Designing a minibinder against an Anaeromyxobacter hemerythrin-like protein

The target was a hemerythrin-like domain-containing protein from Anaeromyxobacter.

Target sequence: MEPAGALAHVRGAGHDSFMRRSRQLKPLSSEHHQAMLVAFQLKMGLAGHPESAGAPKDLPGLLALARRFDEQVFRTHSRTEEDVLGRHLTGADLHRLGAEHAELTRLLDSARTARPPELRAALTAFAELLERHVRWEEREVFPYAEDHVDEETLATIGGELELRLVLARTEARAQRR

Starting binder sequence: MIEVELEKDGVTLTVEVPDDATEFDIADASLKKVEKLAKDTGNFPVFLEAVQDLIEYINNEDDDD

Predicted complex (target, then binder):
């Protein structure tokens, strides 16, 4: 099996210009890409197009996908954002960050015991909130933080993010199933 | 607006994004385009593969240094 490189390139009005996320925030932004894929898989599976998303074909599988994402990525991601990035946000943004993280958790908790109509509704709400939440972070929260801390503070944030994410990966490997 | 082209196995996906789009915006717009194409034309997993390759490329590009 050889690594087949897919070609991706920017074409347009002769410009190769898109904004890159600060190196220090990329560990969180990479997890946002995973979140978007999970939301996409949930939405497509619920809409009857699971193969186009590589998604499970039934509701129990979709629940398992969402719960695995929560256990392996989202819980640590959310806590890390609130603890490390939160002290550099406005009070209103920190409040919203915590409230939306809590609502995402609540939706998954309710899904665990739901019958199929309620399970479908909870997974739909989870996927939709997850998308809006991640878009808000990427388009408003991260740019605010980048604009309001100096380079030394941003480097400190980056170091703390890497430390916590490495620890989470190590713990996840140790708990292999 | 700029156009981003993703190519996989002879299939091309073209996505329009703002001039100041981030790599996240490109990935988001690409997934939205795949969603629309799947609903309009049926299951077609090669488009998702192209987006996944783009995300991997973006995440690895700044490791060149």
């Amino acid at each position: 099996m050889e690594p087949a490189g897919a070609l991706a390139h920017v074409r347009g009005a002769g410009h190769d210009s898109f904004m890159r996320r600060s190196r220090q925030l990329k560990p969180l932004s990479s997890e946002h890409h995973q979140a978007m894929l999970v939301a996409f898989q949930l939405k497509m599976g619920l809409a009857g197009h699971p193969e186009s998303a590589g998604a499970p074909k039934d509701l129990p599988g979709l629940l398992a996908l969402a719960r695995r994402f929560d256990e392996q990525v989202f819980r640590t991601h959310s806590r890390t954002e609130e603890d490390v990035l939160g002290r550099h946000l406005t009070g209103a943004d920190l409040h919203r960050l915590g409230a939306e993280h809590a609502e995402l958790t609540r939706l998954l908790d309710s899904a665990r015991t739901a019958r199929p109509p309620e399970l479908r509704a909870a997974l739909t709400a989870f996927a939709e909130l997850l998308e809006r939440h991640v878009r808000w972070e990427e388009r408003e929260v991260f740019p605010y933080a980048e604009d309001h801390v100096d380079e030394e503070t941003l480097a400190t944030i980056g170091g703390e993010l890497e430390l916590r994410l490495v620890l989470a990966r190590t713990e996840a490997r140790a708990q292999r199933r | 607006m700029i156009e981003v082209e993703l190519e996989k196995d002879g299939v091309t996906l073209t996505v329009e994004v703002p001039d100041d789009a981030t790599e996240f915006d490109i990935a988001d717009a690409s997934l939205k385009k795949v969603e629309k194409l799947a609903k309009d034309t049926g299951n077609f997993p090669v488009f998702l593969e192209a987006v996944q390759d783009l995300i991997e490329y973006i995440n690895n590009e700044d490791d060149d240094d």

All structures and effects described here were computed, and none was measured by experiment.

The first step put glycine in place of Glu61 in a loop of the binder, a swap predicted to be neutral. The glutamate had lain against the target's Arg20 and formed a salt bridge with it, whereas glycine, with no side chain, made no lasting contact. Hydrogen bonds from binder Glu23 to target Arg21 and from binder Ile58 to target Lys26 also disappeared. These polar links apparently contributed little, and the starting design remained the running best.

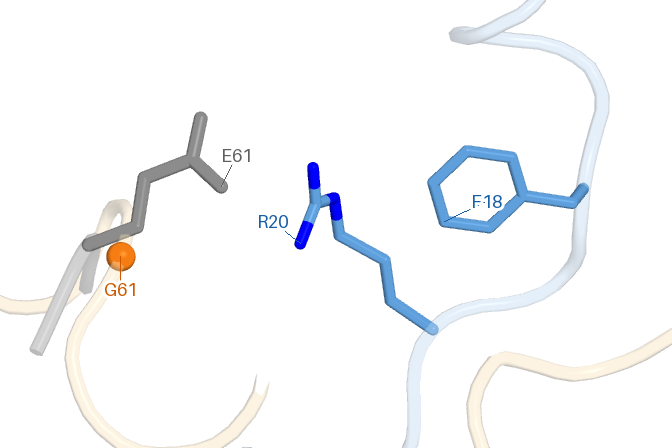
Glycine in place of binder Glu61 near target Phe18 and Arg20, with the old side chain in gray, the new residue in orange and the target's residues in blue. The close-ups each come from a single predicted structure, whose polar contacts are dashed; the description keeps to bonds found in a majority of the models.

Methionine in place of Glu7, together with histidine in place of Asp62, was also predicted to be neutral. Met7, on the binder's first strand, only grazed the target's Leu7. In the loop, His62 gave up the packing and salt bridge that aspartate had made with target Lys26, and binder Ile58 lost its backbone hydrogen bond to that lysine. Neither swap was kept.

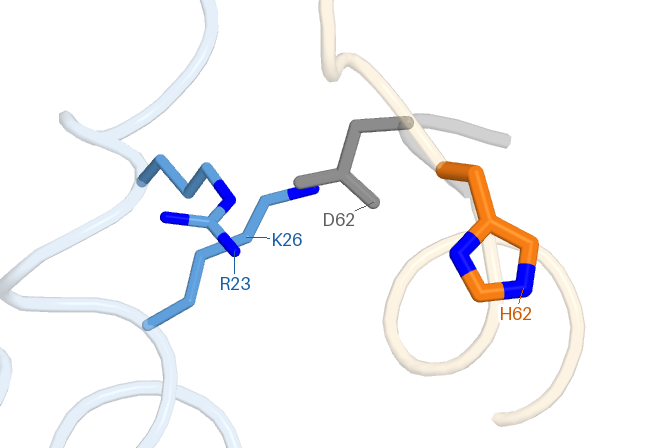
Histidine in place of binder Asp62, shown with target Arg23 and Lys26.

With valine in place of Ala27, the design was expected to be a much stronger binder. This position lay on the first helix, where alanine had scarcely reached the target's His33. Valine packed against that histidine, so its branched, nonpolar side chain probably filled space left open beside the ring. Elsewhere, binder Tyr57 came to rest on target Leu7, while binder Glu23 lost its contacts with target Phe18, Arg21 and Lys26. The large gain came despite those losses, and this design became the running best.

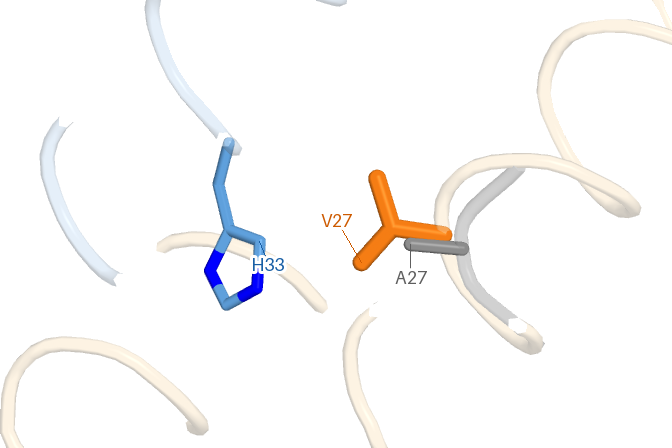
Valine in place of binder Ala27, beside target His33.

The next step combined aspartate in place of Glu23 with proline in place of Thr41, and it was predicted to be beneficial. Neither new residue did much at the interface. Glu23, on the first helix, had brushed target Met19, Arg20 and His33, and the shorter aspartate brushed only His33. Pro41 just reached target Pro50 from a loop where threonine had made no stable contact.

The binder also shifted on the target, bringing its Glu35 and Phe44 against target Phe40 and its Gln52 against target Leu37. This added packing on nonpolar side chains may explain the gain, perhaps helped by proline stiffening the loop, but neither swap could be credited alone. Both joined Val27 in the running best.

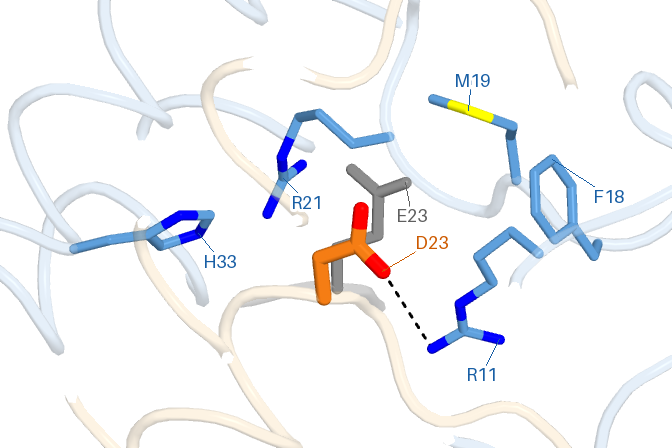
Aspartate in place of binder Glu23, with target Arg11, Phe18, Met19, Arg21 and His33.

Threonine in place of Glu5 left predicted binding about the same. On the first strand, glutamate had made glancing contact with target Leu7, Ala8 and His9, and threonine still skimmed Ala8 and His9. Threonine generally suits a strand, but it added nothing to the interface and was not retained.

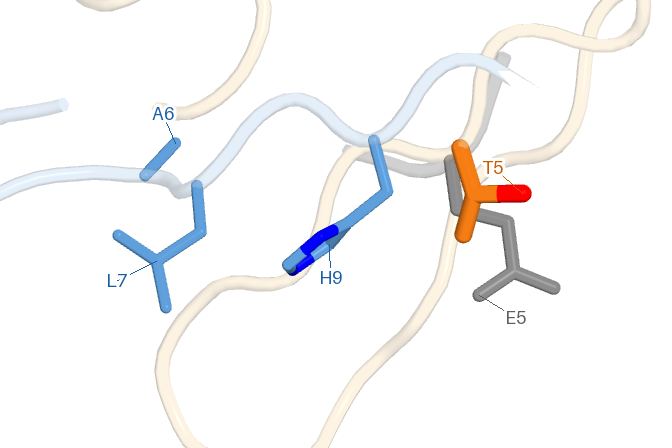
Threonine in place of binder Glu5, near target Ala6, Leu7 and His9.

A design with valine in place of Ala38 and phenylalanine in place of Ile58 was expected to be neither a stronger nor a weaker binder. Val38, on the first helix, kept alanine's contact with target His49 and added Met44. On the second helix, Ile58 had hardly met target Lys26 and His33, whereas Phe58 packed against the histidine and made a backbone hydrogen bond to the lysine. Binder Phe24 gained target His32, but binder Glu35 lost target Phe40. The new contacts brought no net benefit, and the running best stood.

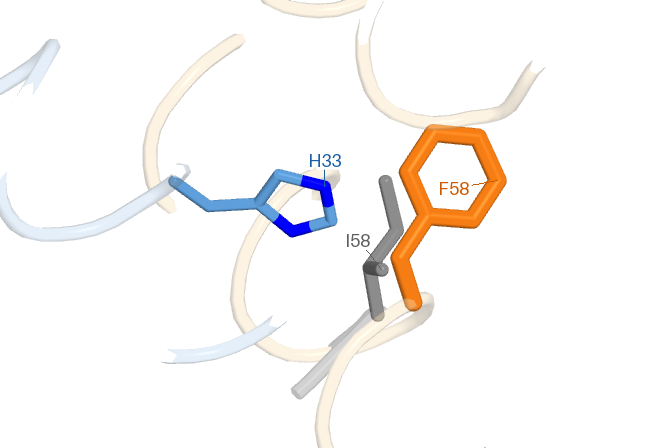
Phenylalanine in place of binder Ile58, beside target His33.

Serine in place of Pro45 was then paired with phenylalanine in place of Ile58, and the prediction was neutral. On the second helix, serine loosened the contact that proline had made with target Ser52. The binder moved, and Phe58 lay against target Phe18 and His33 with its backbone bonded to target Lys26. Once more, binder Phe24 gained target His32 while binder Glu35 lost target Phe40. The pair was dropped.

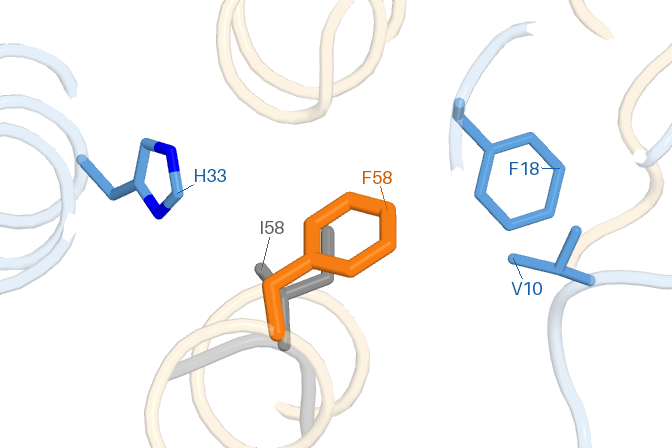
Phenylalanine in place of binder Ile58, with target Val10, Phe18 and His33.

Glutamate in place of Asp25, on the first helix, was predicted to be neutral. Although the binder shifted, either acid formed a salt bridge with the target's Arg139. The longer side chain seemed to do the same job, and Asp25 stayed.

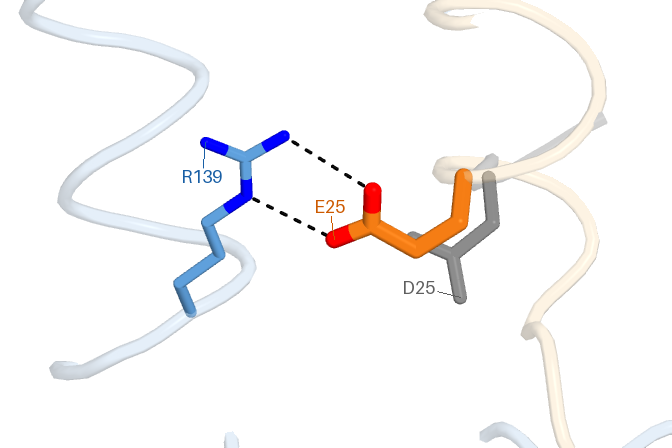
Glutamate in place of binder Asp25, shown with target Arg139.

On its own, serine in place of Pro45 made no appreciable difference to expected binding. Proline had rested on target Ser52, and serine rested on the neighboring Ala53. Trading one small contact on this target loop for another was probably an even exchange, and proline remained.

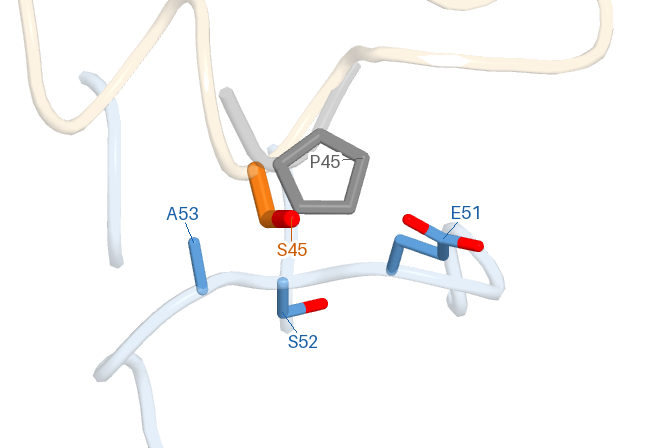
Serine in place of binder Pro45, near target Glu51, Ser52 and Ala53.

For valine in place of Glu5, the predicted effect was neutral. Where glutamate had only skimmed target Leu7, Ala8 and His9, the backbone of Val5 formed a hydrogen bond with the backbone of His9. The binder also repositioned so that its Phe44 and Pro45 met target Glu51. The contacts did not explain why these additions brought no gain, and the swap was left behind.

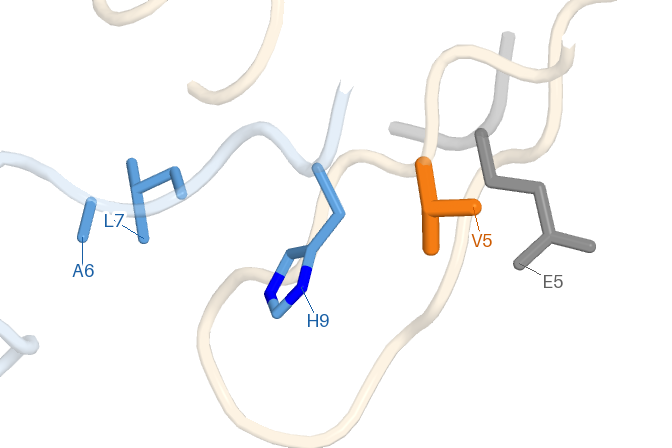
Valine in place of binder Glu5, with target Ala6, Leu7 and His9.

Phenylalanine in place of Ile58, this time alone, was predicted to be neutral. With the binder shifted, Phe58 again replaced isoleucine's faint contacts with packing on target His33 and a backbone hydrogen bond to target Lys26, and binder Phe24 reached target His32. Ile58 was retained. Compared with Val27, this suggested that the value of packing on the target's His33 depended on where the added bulk sat.

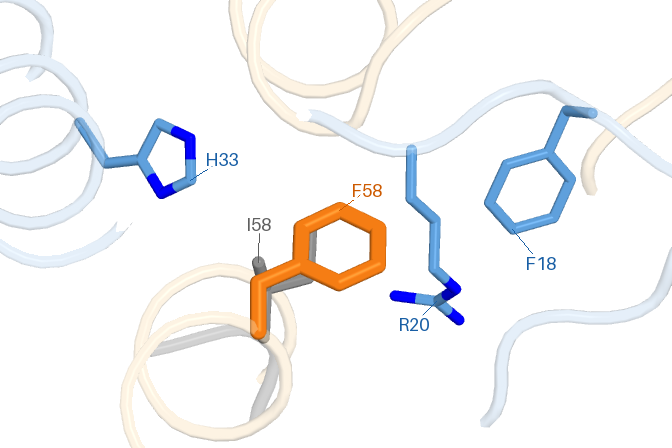
Phenylalanine in place of binder Ile58, near target Phe18, Arg20 and His33.

With lysine in place of Ile2, the design was expected to bind about as well as the running best. Isoleucine, on the first strand, had no persistent partner, while lysine lay against target Phe18. A lysine's long side chain can sit comfortably on an aromatic ring, but here that seemed to be worth little, and the swap was not adopted.

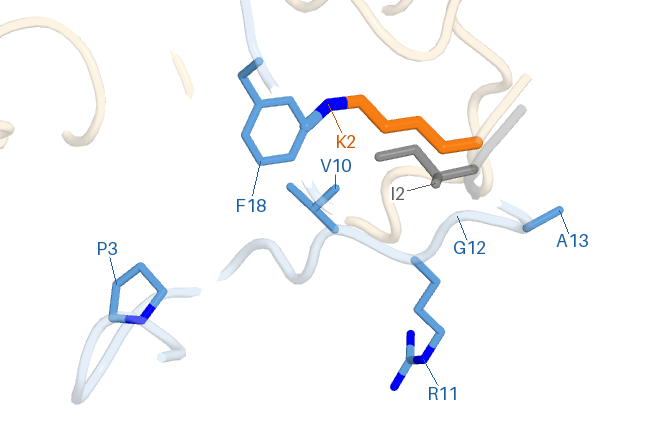
Lysine in place of binder Ile2, among target Pro3, Val10, Arg11, Gly12, Ala13 and Phe18.

Lysine in place of Glu7 was likewise predicted to be neutral. The binder moved, and a light touch on target His9 gave way to one on target Leu7. Tolerance of a full charge reversal suggested that this strand position had little electrostatic role in binding. Glu7 stayed.

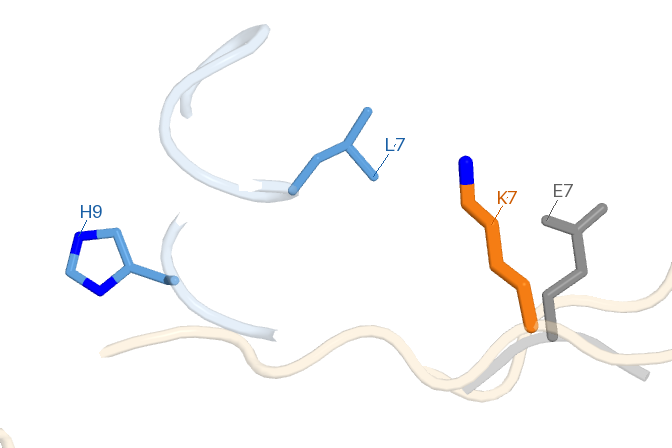
Lysine in place of binder Glu7, shown with target Leu7 and His9.

Proline in place of Leu6 was predicted to be deleterious. Leucine had only grazed target His9, and proline only grazed target Ala8, while a shift of the binder gave its Glu5 a salt bridge with target Arg11. These contacts did not account for the decline. A plausible cause lay within the binder, since proline lacks a backbone amide hydrogen and tends to disrupt strands. The running best kept Leu6.

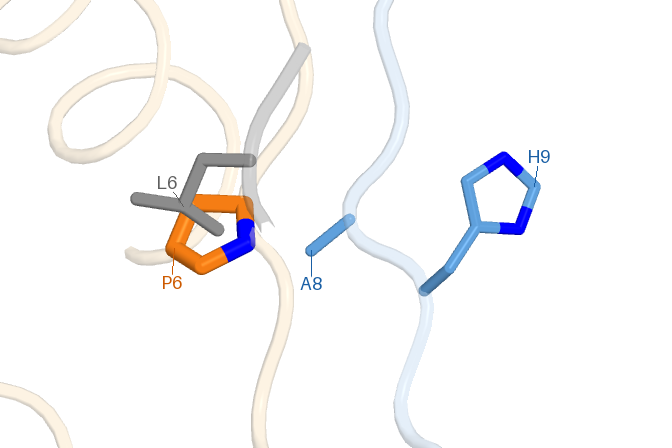
Proline in place of binder Leu6, near target Ala8 and His9.

Valine in place of Ala38, now with leucine in place of Asp64, had a neutral predicted effect. Valine packed against target His49 as alanine had, and Leu64 just reached target Arg23 from a loop position that had lacked a steady partner. The binder shifted, and its Phe44 lost contact with target Met44. The extra nonpolar bulk apparently found little to cover, and neither swap went forward.

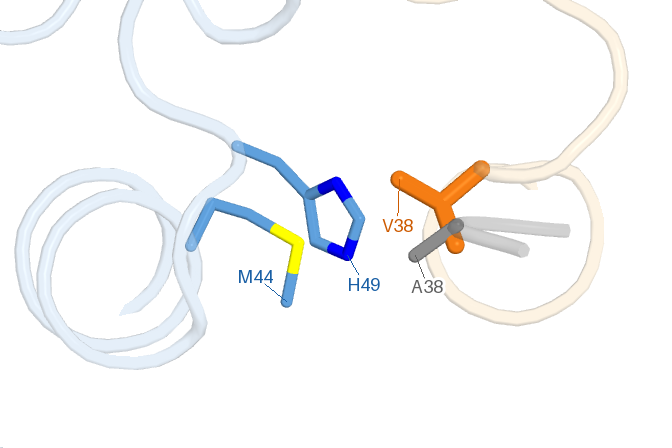
Valine in place of binder Ala38, beside target Met44 and His49.

Aspartate in place of Glu35 left the expected strength of binding essentially unchanged. From the first helix, glutamate had lain across target Phe40 and Met44 and formed a salt bridge with target Lys43. The shorter aspartate kept only the Phe40 contact, implying that the salt bridge was dispensable. With nothing gained, Glu35 remained.

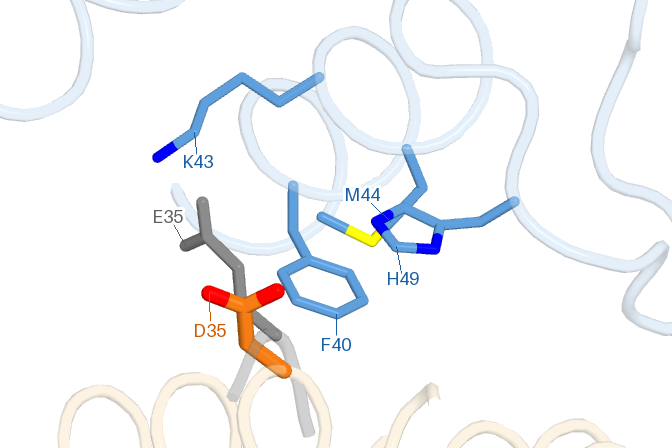
Aspartate in place of binder Glu35, with target Phe40, Lys43, Met44 and His49.

Histidine in place of Phe24, along with isoleucine in place of Leu31, gave a design expected to be a much weaker binder. Both positions lay on the first helix. Phe24 had nestled among target His33, Met36, Val134, Arg135 and Glu138, and the smaller, more polar histidine lost His33 and Val134 while picking up Arg139. Ile31 kept leucine's contacts with target Met36 and Phe40 but lost Leu37.

The binder shifted, and its Asn59 lost a hydrogen bond to target His33. New backbone hydrogen bonds from binder Glu3 and Glu5 to target Arg11 and His9, respectively, did not compensate, nor did a salt bridge between Glu3 and Arg11. Poorer nonpolar packing was the likely cause, although the two swaps could not be judged separately. Both were discarded.

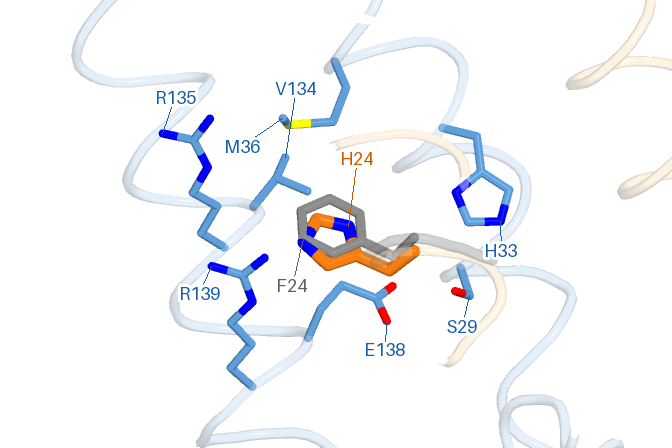
Histidine in place of binder Phe24, among target Ser29, His33, Met36, Val134, Arg135, Glu138 and Arg139.

Serine in place of Glu7, combined with glutamine in place of Glu61, was predicted to be neutral. Ser7 brushed target Gly5 and Leu7 instead of His9, and Gln61 kept a faint contact with target Lys26 but not Phe18. As the binder moved, its Glu3 and Glu5 formed backbone hydrogen bonds with target Arg11 and His9, respectively, and Glu5 made a salt bridge with Arg11. Links to this early stretch of the target again seemed to add little, and the running best was unchanged.

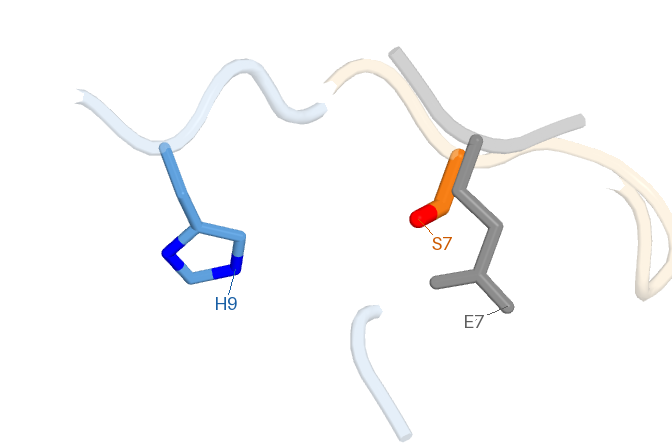
Serine in place of binder Glu7, near target His9.

The best design overall carried valine in place of Ala27, aspartate in place of Glu23 and proline in place of Thr41. It was expected to be a much stronger binder than the starting design, and its interface was predicted with confidence.

Final binder sequence: MIEVELEKDGVTLTVEVPDDATDFDIVDASLKKVEKLAKDPGNFPVFLEAVQDLIEYINNEDDDD

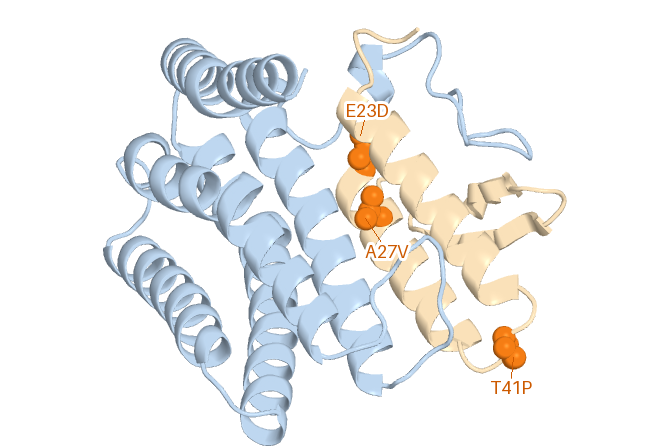
The whole final complex, with the target in pale blue, the binder in pale orange and the side chains that differ from the start as orange spheres.

The predictions favored a binder whose two helices covered the target's His33, Met36, Leu37, Phe40 and Met44 with well-fitted nonpolar side chains. On the binder's first helix, that meant aromatic Phe24 reaching from target His33 to Val134, Val27 against target His33, Leu31 across target Met36, Leu37 and Phe40, and Val34 on target Phe40. Valine at position 27 was the only swap predicted to help in isolation, while Asp23 and Pro41 were favored as a pair. From the second helix, Phe44 and Leu48 covered target Phe40, Gln52 and Ile55 covered target Leu37, and Asn59 hydrogen-bonded to target His33. The binder's acidic Asp25 paired with target Arg139, and its Asp28 with target Arg135 and Arg139. Many of these positions were never varied, so their roles rested on modelled contacts alone.

The predictions argued against proline at position 6 of the binder's strand and against the combination of histidine at 24 with isoleucine at 31. They were largely indifferent to the other strand swaps, to the swaps near the binder's C-terminus and to extra bulk at positions 38 and 58. Above all, they favored a close nonpolar fit between the binder's first helix and the target's helical face from His33 to Phe40.